# Fitting a helical minibinder to a TF-B3 domain

How does a small helical protein grip a surface where aromatic rings, exposed backbone and charged groups lie side by side? Covering nonpolar atoms is generally favorable, but a polar group stripped of its water needs a new partner. This site, on a TF-B3 domain-containing protein from Malvoideae, poses both problems at once.

Target sequence: MSMISKQLTKSDIEKSLLMPTDSFGTFPVPFEGDPFFNVTAVDGTGKAWDFPCFVQPSEGIVSVGWLRFLSGKDVRAGDTVFLHRKPMDDGGGDLTASAKLKIEVKRKIRLMGEDIWAVLQ

Starting binder, 70 residues: SILDKLDPDLFKTILNNFNYILKVAKSEDRAKEQEERLVDMFELPEDIAKELKRVLRKEVEEYFKEKAKQ

Predicted structure:
């Protein structure tokens, strides 16, 4: 699956983004004794972000530290985060084969009787 | 205490994650590093973050001091 979306809760916006442990595809299992791992994602402007993630395996949930990313974007509960897994083919580096994530937060807006997605800046 | 300014629900979330760090950490040094990363994850105001790190570091030290006695 190359795309995951979540409608954001108040907790996601005020504390940390909660995602199921399988949200990032082949999710790295944290080393024994280290509940942290990092996820790198690129936003719509091309800026790369490193997100610290915290996992308790028995919870089945990953906490993503993303408040710096939200700063200035006026994100609210009910908005939707989209995570796109880029294919293994290199799109940015020469012979790099690593997968990358793209992250966007969007708001569904009704315009002239239609629903459209607006990217939040 | 300056920690009284911290949202109580957020504080409870941080403490729950901190307790897990203590449960799984392989050494005192790792636990200290991990508690600082945990606090940094929430982007707290600098003065609150500093005090919370100080408190949690002491808790790590006490935890491993007690564990070494057993």
């Amino acid at each position: 699956m190359s795309m995951i979306s979540k409608q954001l809760t108040k907790s996601d916006i005020e504390k940390s983004l909660l995602m199921p442990t399988d949200s990032f595809g082949t999710f790295p299992v944290p080393f024994e004794g280290d509940p942290f791992f990092n996820v790198t994602a690129v936003d719509g402007t091309g800026k790369a972000w490193d997100f610290p993630c915290f996992v308790q395996p028995s919870e089945g949930i990953v906490s993503v530290g993303w408040l710096r990313f939200l700063s200035g974007k006026d994100v609210r509960a009910g908005d939707t985060v989209f995570l796109h897994r880029k294919p293994m083919d290199d799109g940015g580096g020469d012979l790099t084969a690593s997968a990358k994530l793209k992250i966007e937060v969007k708001r569904k807006i009704r315009l002239m009787g239609e629903d459209i997605w607006a990217v939040l800046q | 205490s300056i920690l009284d300014k911290l949202d109580p629900d957020l504080f409870k979330t941080i403490l729950n994650n901190f307790n897990y760090i203590l449960k799984v950490a392989k050494s005192e040094d790792r636990a200290k590093e991990q508690e600082e990363r945990l606090v940094d994850m929430f982007e707290l105001p600098e003065d609150i973050a500093k005090e919370l790190k100080r408190v949690l570091r002491k808790e790590v030290e006490e935890y491993f001091k007690e564990k070494a006695k057993q």

Every structure and effect described here comes from computer prediction, with no experiment to confirm it. Each mutant is made from the working design, the best binder so far, and compared with it. All mutations are in the binder.

## 1. Asp9Ile

Asp9, in the binder's first helix, only grazes target Lys15. Swapping in isoleucine is predicted to leave a far weaker binder, with no dependable bound arrangement. Losing a negative charge near the lysine may matter, though so faint a contact hardly explains so large an effect. Asp9 stays.

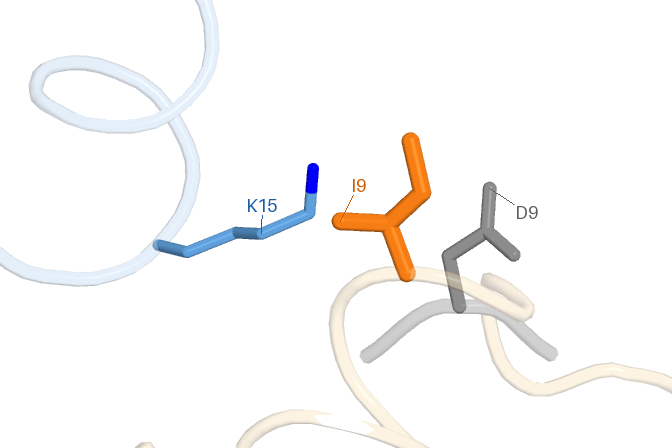
Asp9Ile beside target Lys15, with the old side chain in gray, the new one in orange and the target in blue. In every panel, a dashed line is a polar contact in that particular model; the text follows the consensus of the predictions, so the two can differ.

## 2. Tyr20Arg and Glu43Asp

Tyr20, in the first helix, lies against target Pro35, Gln56 and Pro57, while Glu43, in a loop, touches target Leu67. What this pair does to predicted binding is reduce it sharply. The model cannot place the mutant reliably, and it is dropped. Arginine may be a poor substitute for a ring resting on prolines, but the shorter acid could also contribute.

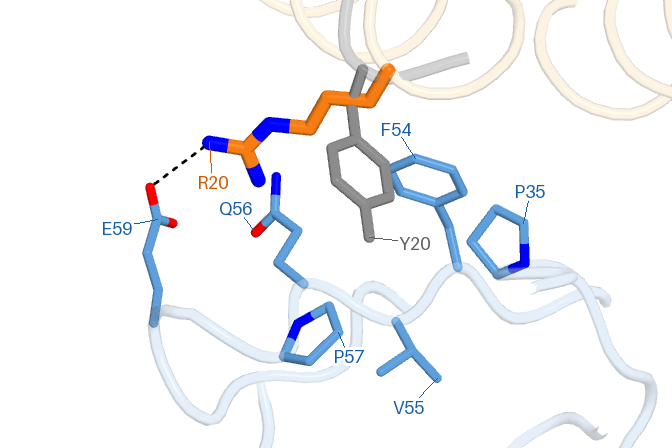
Tyr20Arg with target Pro35, Gln56, Pro57 and their neighbors.

## 3. Met41Phe

Met41, in the second helix, rests on target Phe54, Ser63, Val64 and Gly65. The Met41Phe mutant is expected to bind more strongly than the working design, and replaces it.

The ring keeps those partners and adds target Ser16, Pro52 and Cys53. Nearby, binder Arg37 gains a salt bridge to target Asp34. A broad, rigid ring probably covers this patch, made largely of strand residues, more fully than a flexible methionine.

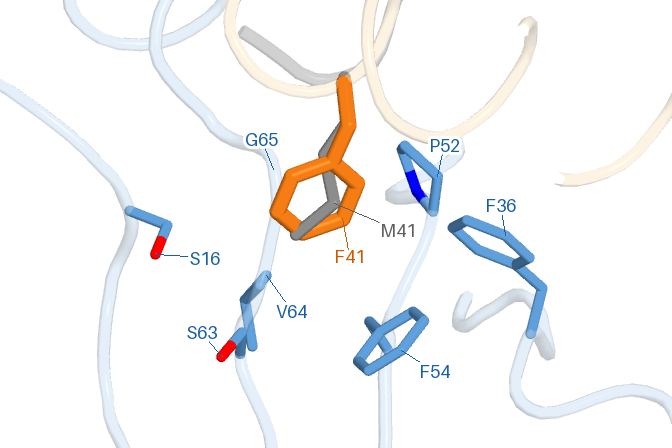
Met41Phe among target Ser16, Phe36, Pro52, Phe54, Ser63, Val64 and Gly65.

## 4. Gln34Ala and Glu43Leu

Gln34, in the second helix, hydrogen-bonds to the backbone of target Gly33. Binder Glu43 now touches target Leu67 and Arg68, bonding to the latter's backbone. Introducing alanine and leucine is predicted to weaken binding greatly, and the docking becomes uncertain. Neither new side chain can form hydrogen bonds, a plausible cost that cannot be divided between them. Both are discarded.

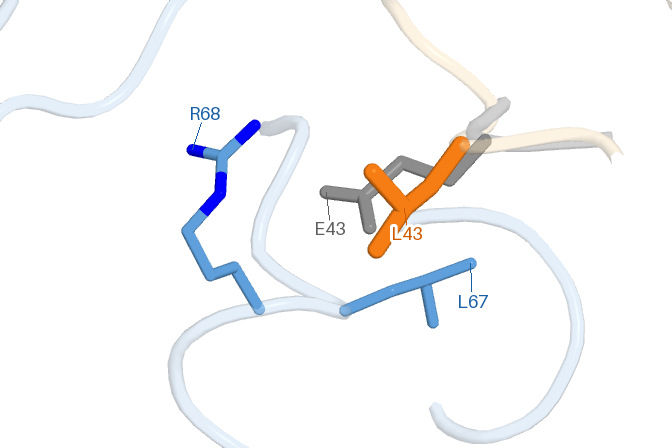
Glu43Leu next to target Leu67 and Arg68.

## 5. Ile21Ala and Glu43Gly

Ile21, in the first helix, leans on target Phe54, and binder Glu43 meets target Leu67 and Arg68. The computed effect of trimming both is a steep fall in binding, with no trustworthy placement. Alanine may leave a gap beside the target's ring, while glycine removes a side chain and may loosen the loop. The working design stands.

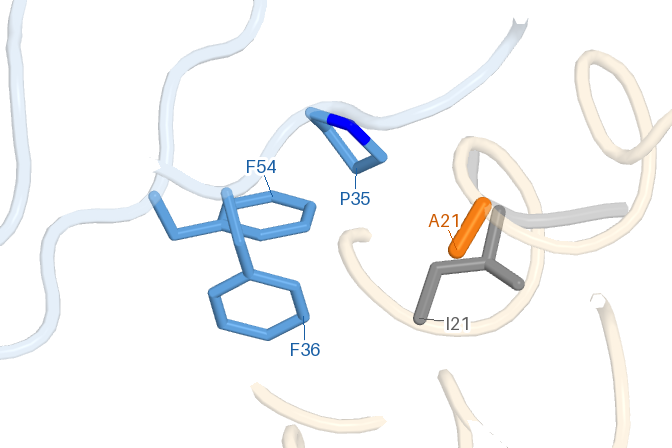
Ile21Ala near target Pro35, Phe36 and Phe54.

## 6. Arg37Lys and Phe41Ile

In the second helix, Arg37 pairs with target Asp34 and touches target Phe36, while Phe41 covers the patch around target Phe54. This mutant is expected to bind much more weakly than the working design. Its position is unresolved, and it is set aside. Branched isoleucine may not cover the area a flat ring does, though the lysine could share the blame.

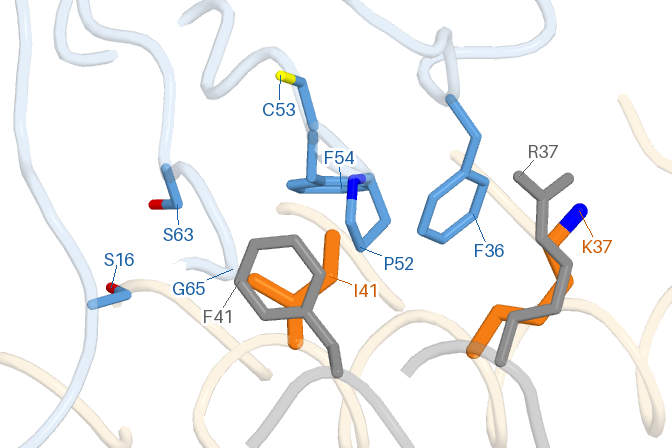
Phe41Ile and Arg37Lys with target residues including Phe36, Pro52, Phe54 and Ser63.

## 7. Asn17Leu and Leu38Met

Asn17 in the first helix and Leu38 in the second both touch target Phe54. The asparagine also hydrogen-bonds to target Gln56, and the leucine reaches target Phe36. Making both swaps leaves a far weaker binder in the prediction, without a settled complex. A lost polar bond or altered packing could be responsible, and neither mutation is kept.

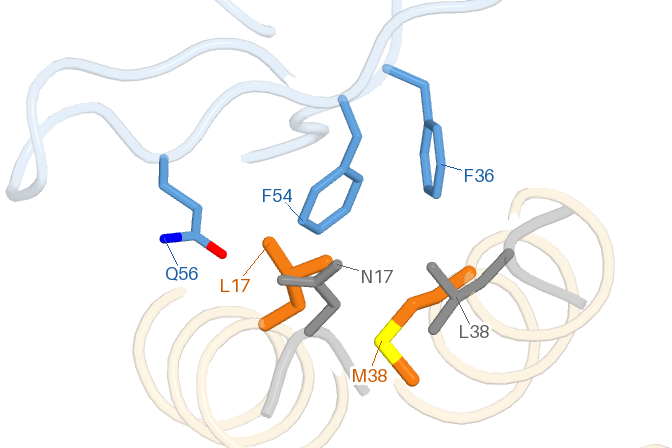
Asn17Leu and Leu38Met around target Phe36, Phe54 and Gln56.

## 8. Tyr20Ser and Ala25Thr

Tyr20 spans target Pro35, Gln56 and Pro57, whereas Ala25, in a binder loop, just brushes target Gly33. What these mutations do to modelled binding is cut it severely, so they are dropped. No reliable contacts emerge. Serine is probably too small to replace the ring, although the threonine's effect is not separated out.

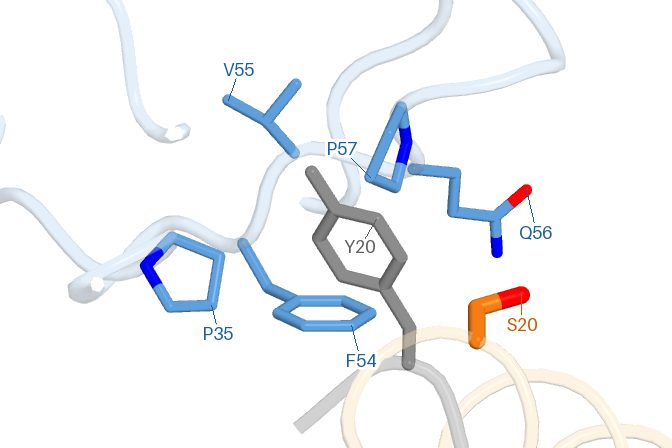
Tyr20Ser facing target Pro35, Phe54, Val55, Gln56 and Pro57.

## 9. Asn17Ile and Gln34Tyr

Both original amides make hydrogen bonds, Asn17 to target Gln56 and Gln34 to the backbone of target Gly33. The mutant is predicted to show far weaker binding and is not retained.

Ile17 still touches target Phe54 but loses the hydrogen bond. Tyr34 keeps the backbone bond and adds contact with target Asp34, Pro35 and Phe36. Despite further gains elsewhere, binder Tyr20 leaves target Pro35 and Gln56, and binder Val24 leaves target Gly33. The new contacts may come at the expense of better ones.

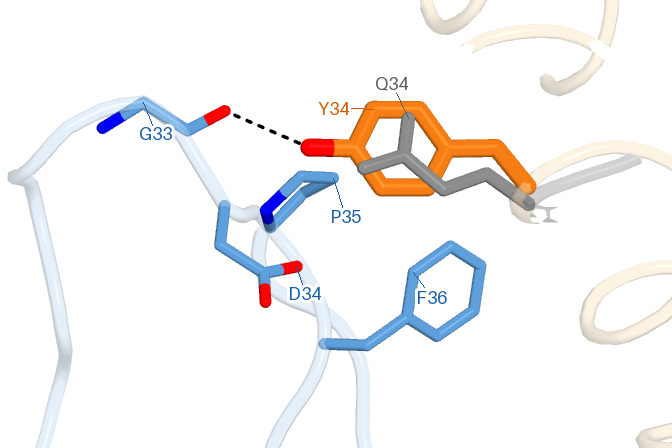
Gln34Tyr alongside target Gly33, Asp34, Pro35 and Phe36.

## 10. Asn17Leu and Phe41Asp

Asn17 bonds to target Gln56 and, like binder Phe41, touches target Phe54. Putting in leucine and aspartate is expected to leave a much weaker binder, and the model finds no convincing fit. Burying a charge on a largely nonpolar patch is probably costly, and the asparagine's bond is also forfeited. Both mutations are rejected.

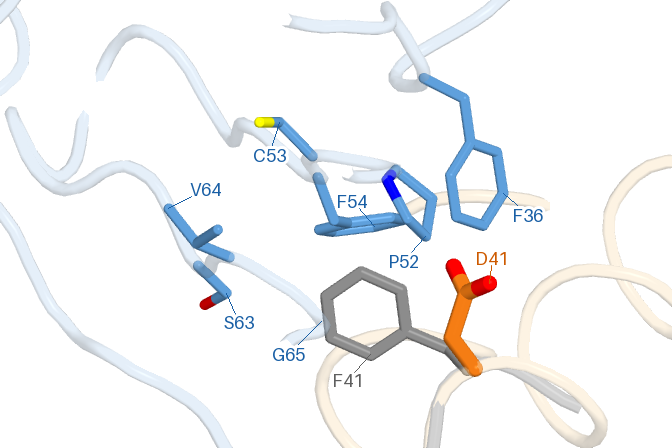
Phe41Asp, laid onto the working design's pose, near target Pro52, Phe54, Val64 and their neighbors.

## 11. Phe41His

Phe41 contacts target Ser16 and the target stretches Pro52 to Phe54 and Ser63 to Gly65. The predicted effect of histidine is a large loss of binding, with the complex left undefined. This lone mutation suggests that a ring is not enough: histidine is smaller and more polar, and the patch seems to prefer a large nonpolar surface. Phe41 stays.

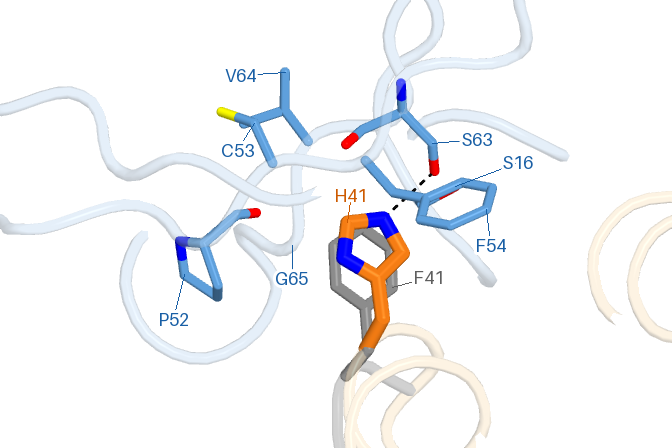
Phe41His with target Ser16, Pro52 to Phe54 and Ser63 to Gly65.

## 12. Gln34Leu

Gln34 offers its amide to the backbone of target Gly33. The Gln34Leu mutant is computed to bind far more weakly than the working design.

Leucine touches target Pro35 and Phe36 but cannot make the bond. Binder Arg30 gains a salt bridge to target Asp34, while binder Glu43 loses its packing against target Arg68. Nonpolar contact apparently does not compensate for a well-placed amide, so Gln34 remains.

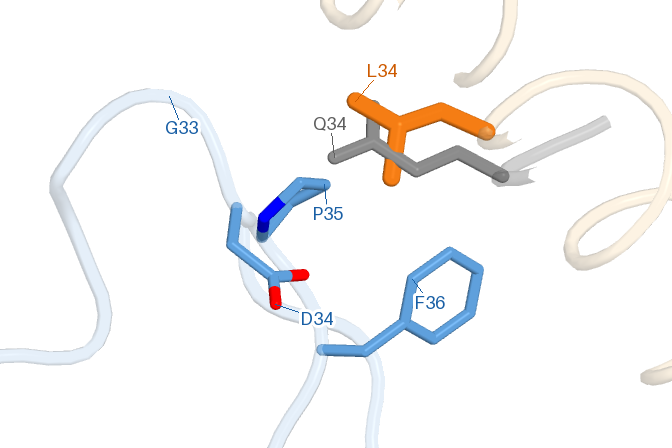
Gln34Leu beside target Gly33, Asp34, Pro35 and Phe36.

## 13. Asn17Lys and Val24Ile

Asn17 touches target Phe54 and bonds to target Gln56. Val24, further along the first helix, meets target Gly33. Swapping in lysine and isoleucine is predicted to give a stronger binder, which becomes the working design.

Lys17 stays on target Phe54 and now hydrogen-bonds to target Ser63. Ile24 adds target Pro35, and binder Tyr20 gains target Phe54. Lysine may suit this position because it combines a nonpolar stem with the polar tip that leucine and isoleucine lack, but either mutation could supply the gain.

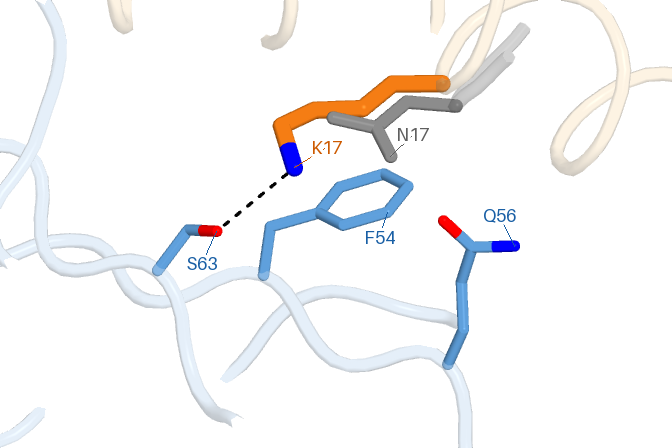
Asn17Lys with target Phe54, Gln56 and Ser63.

## 14. Leu38Phe

Leu38 sits against target Phe54. What phenylalanine does to predicted binding is lower it greatly, so leucine stays.

The new ring meets target Phe36 instead. Binder Lys17 and Ile21 gain contacts, but Tyr20 loses target Pro35, and binder Phe42 loses target Lys15. The added bulk seems to shift the interface out of a better fit.

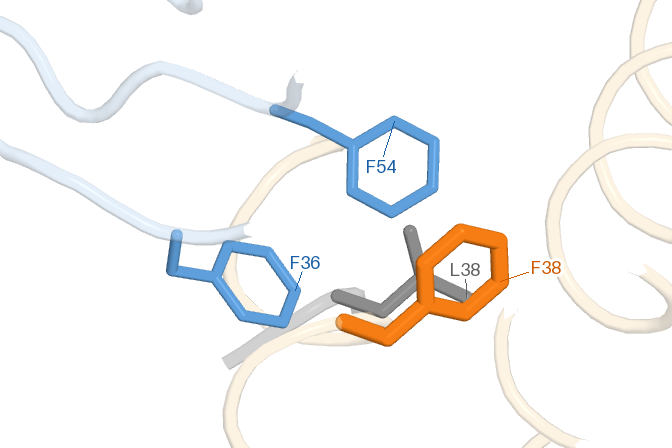
Leu38Phe with target Phe36 and Phe54.

## 15. Arg37Lys and Leu38Phe

Arg37 forms a salt bridge with target Asp34 and lies on target Phe36, while Leu38 touches target Phe54. This mutant is expected to show much weaker binding and is discarded.

Lys37 preserves both of arginine's contacts, but Phe38 again trades target Phe54 for Phe36. The same surrounding contacts disappear, and binder Ile24 also leaves target Gly33. Since Leu38Phe alone is so damaging, it probably suffices to explain the result.

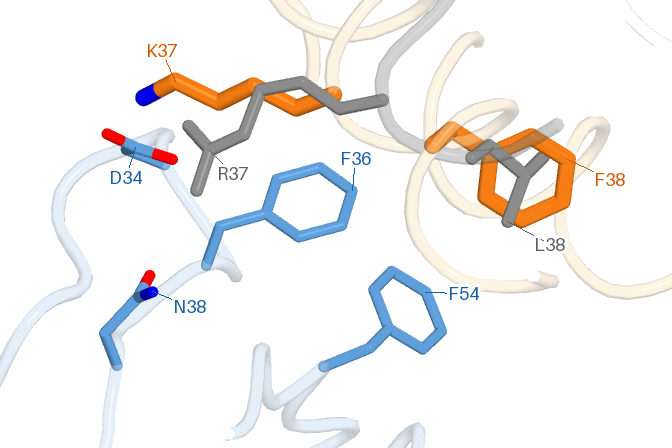
Arg37Lys and Leu38Phe near target Asp34, Phe36, Asn38 and Phe54.

## 16. Thr13Ile and Glu43Trp

Thr13, in the first helix, scarcely reaches target Lys15. Binder Glu43 contacts target Leu67 and Arg68, bonding to the arginine's backbone. Bringing in isoleucine and tryptophan is predicted to strengthen binding, and both join the working design.

Ile13 settles against target Lys15, which also gains a salt bridge from binder Asp7. Trp43 gives up the backbone bond but covers target Leu67, Arg68 and Ser71. More buried surface is the likely benefit, though neither mutation is tested alone.

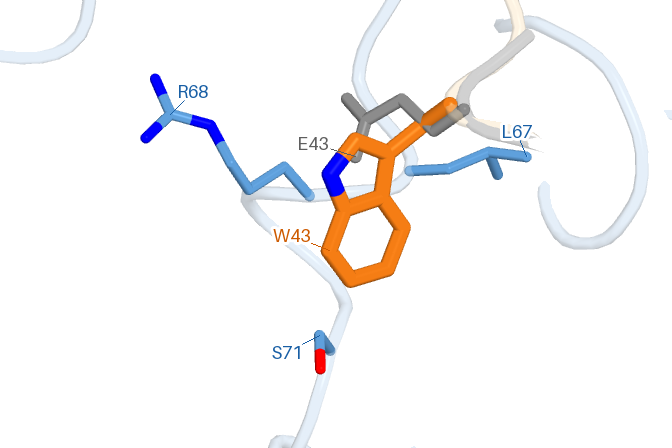
Glu43Trp beside target Leu67, Arg68 and Ser71.

## 17. Tyr20Ile and Gln34Asn

Tyr20 now touches target Pro35, Phe54, Gln56 and Pro57, and binder Gln34 still bonds to target Gly33. The modelled effect of this pair is a large drop in binding, with no secure placement. Isoleucine lacks the broad ring, and asparagine may be too short to reach the backbone. Neither is adopted.

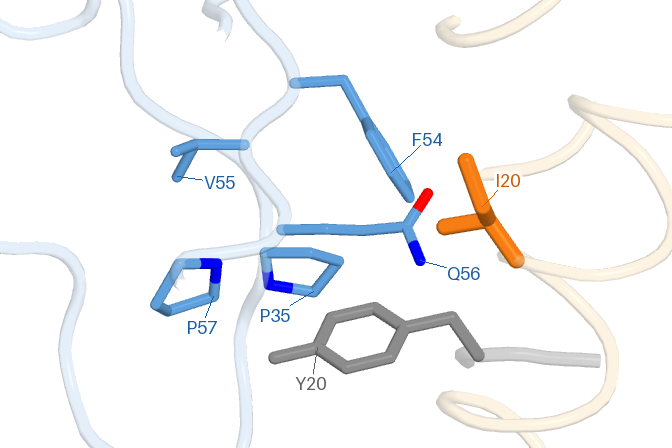
Tyr20Ile, laid onto the working design's pose, with target Pro35 and Phe54 to Pro57.

## What the target asks of a binder

The best design overall is mutant 16, which carries Thr13Ile, Asn17Lys, Val24Ile, Met41Phe and Glu43Trp. It is predicted to bind far better than the starting binder, with a confidently modelled interface.

Final sequence: SILDKLDPDLFKIILNKFNYILKIAKSEDRAKEQEERLVDFFWLPEDIAKELKRVLRKEVEEYFKEKAKQ

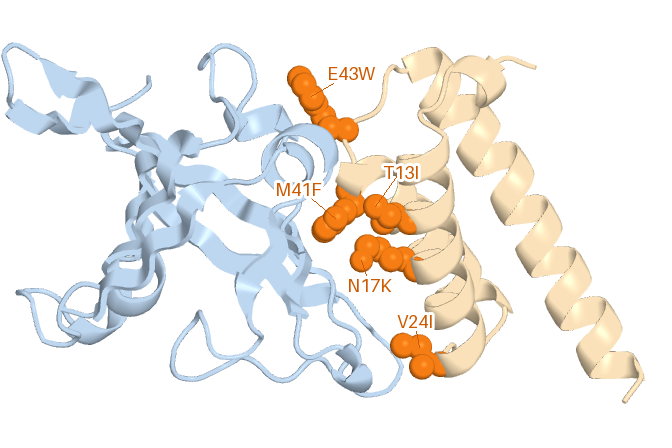
The final complex, with the target in pale blue, the binder in pale orange and side chains that differ from the start as orange spheres.

The predictions favor a nonpolar cluster around target Phe54, built from binder Tyr20, Ile21, Leu38 and Phe41. The evidence is clearest for phenylalanine at position 41, the only gain isolated by a single mutation. Around this cluster they favor lysine at 17 with isoleucine at 24, and isoleucine at 13 with tryptophan at 43, each supported only as a pair.

The favored design also keeps its polar partners: Gln34 bonded to the backbone of target Gly33, a positive side chain at 37 facing target Asp34, and Asp9 near target Lys15 in the starting pose. The predictions argue against polar residues at 41, phenylalanine at 38, leucine at 34 and isoleucine at 9. Less directly, since other mutations always accompany these changes, they also discourage removing the ring at 20 or placing a purely nonpolar side chain at 17.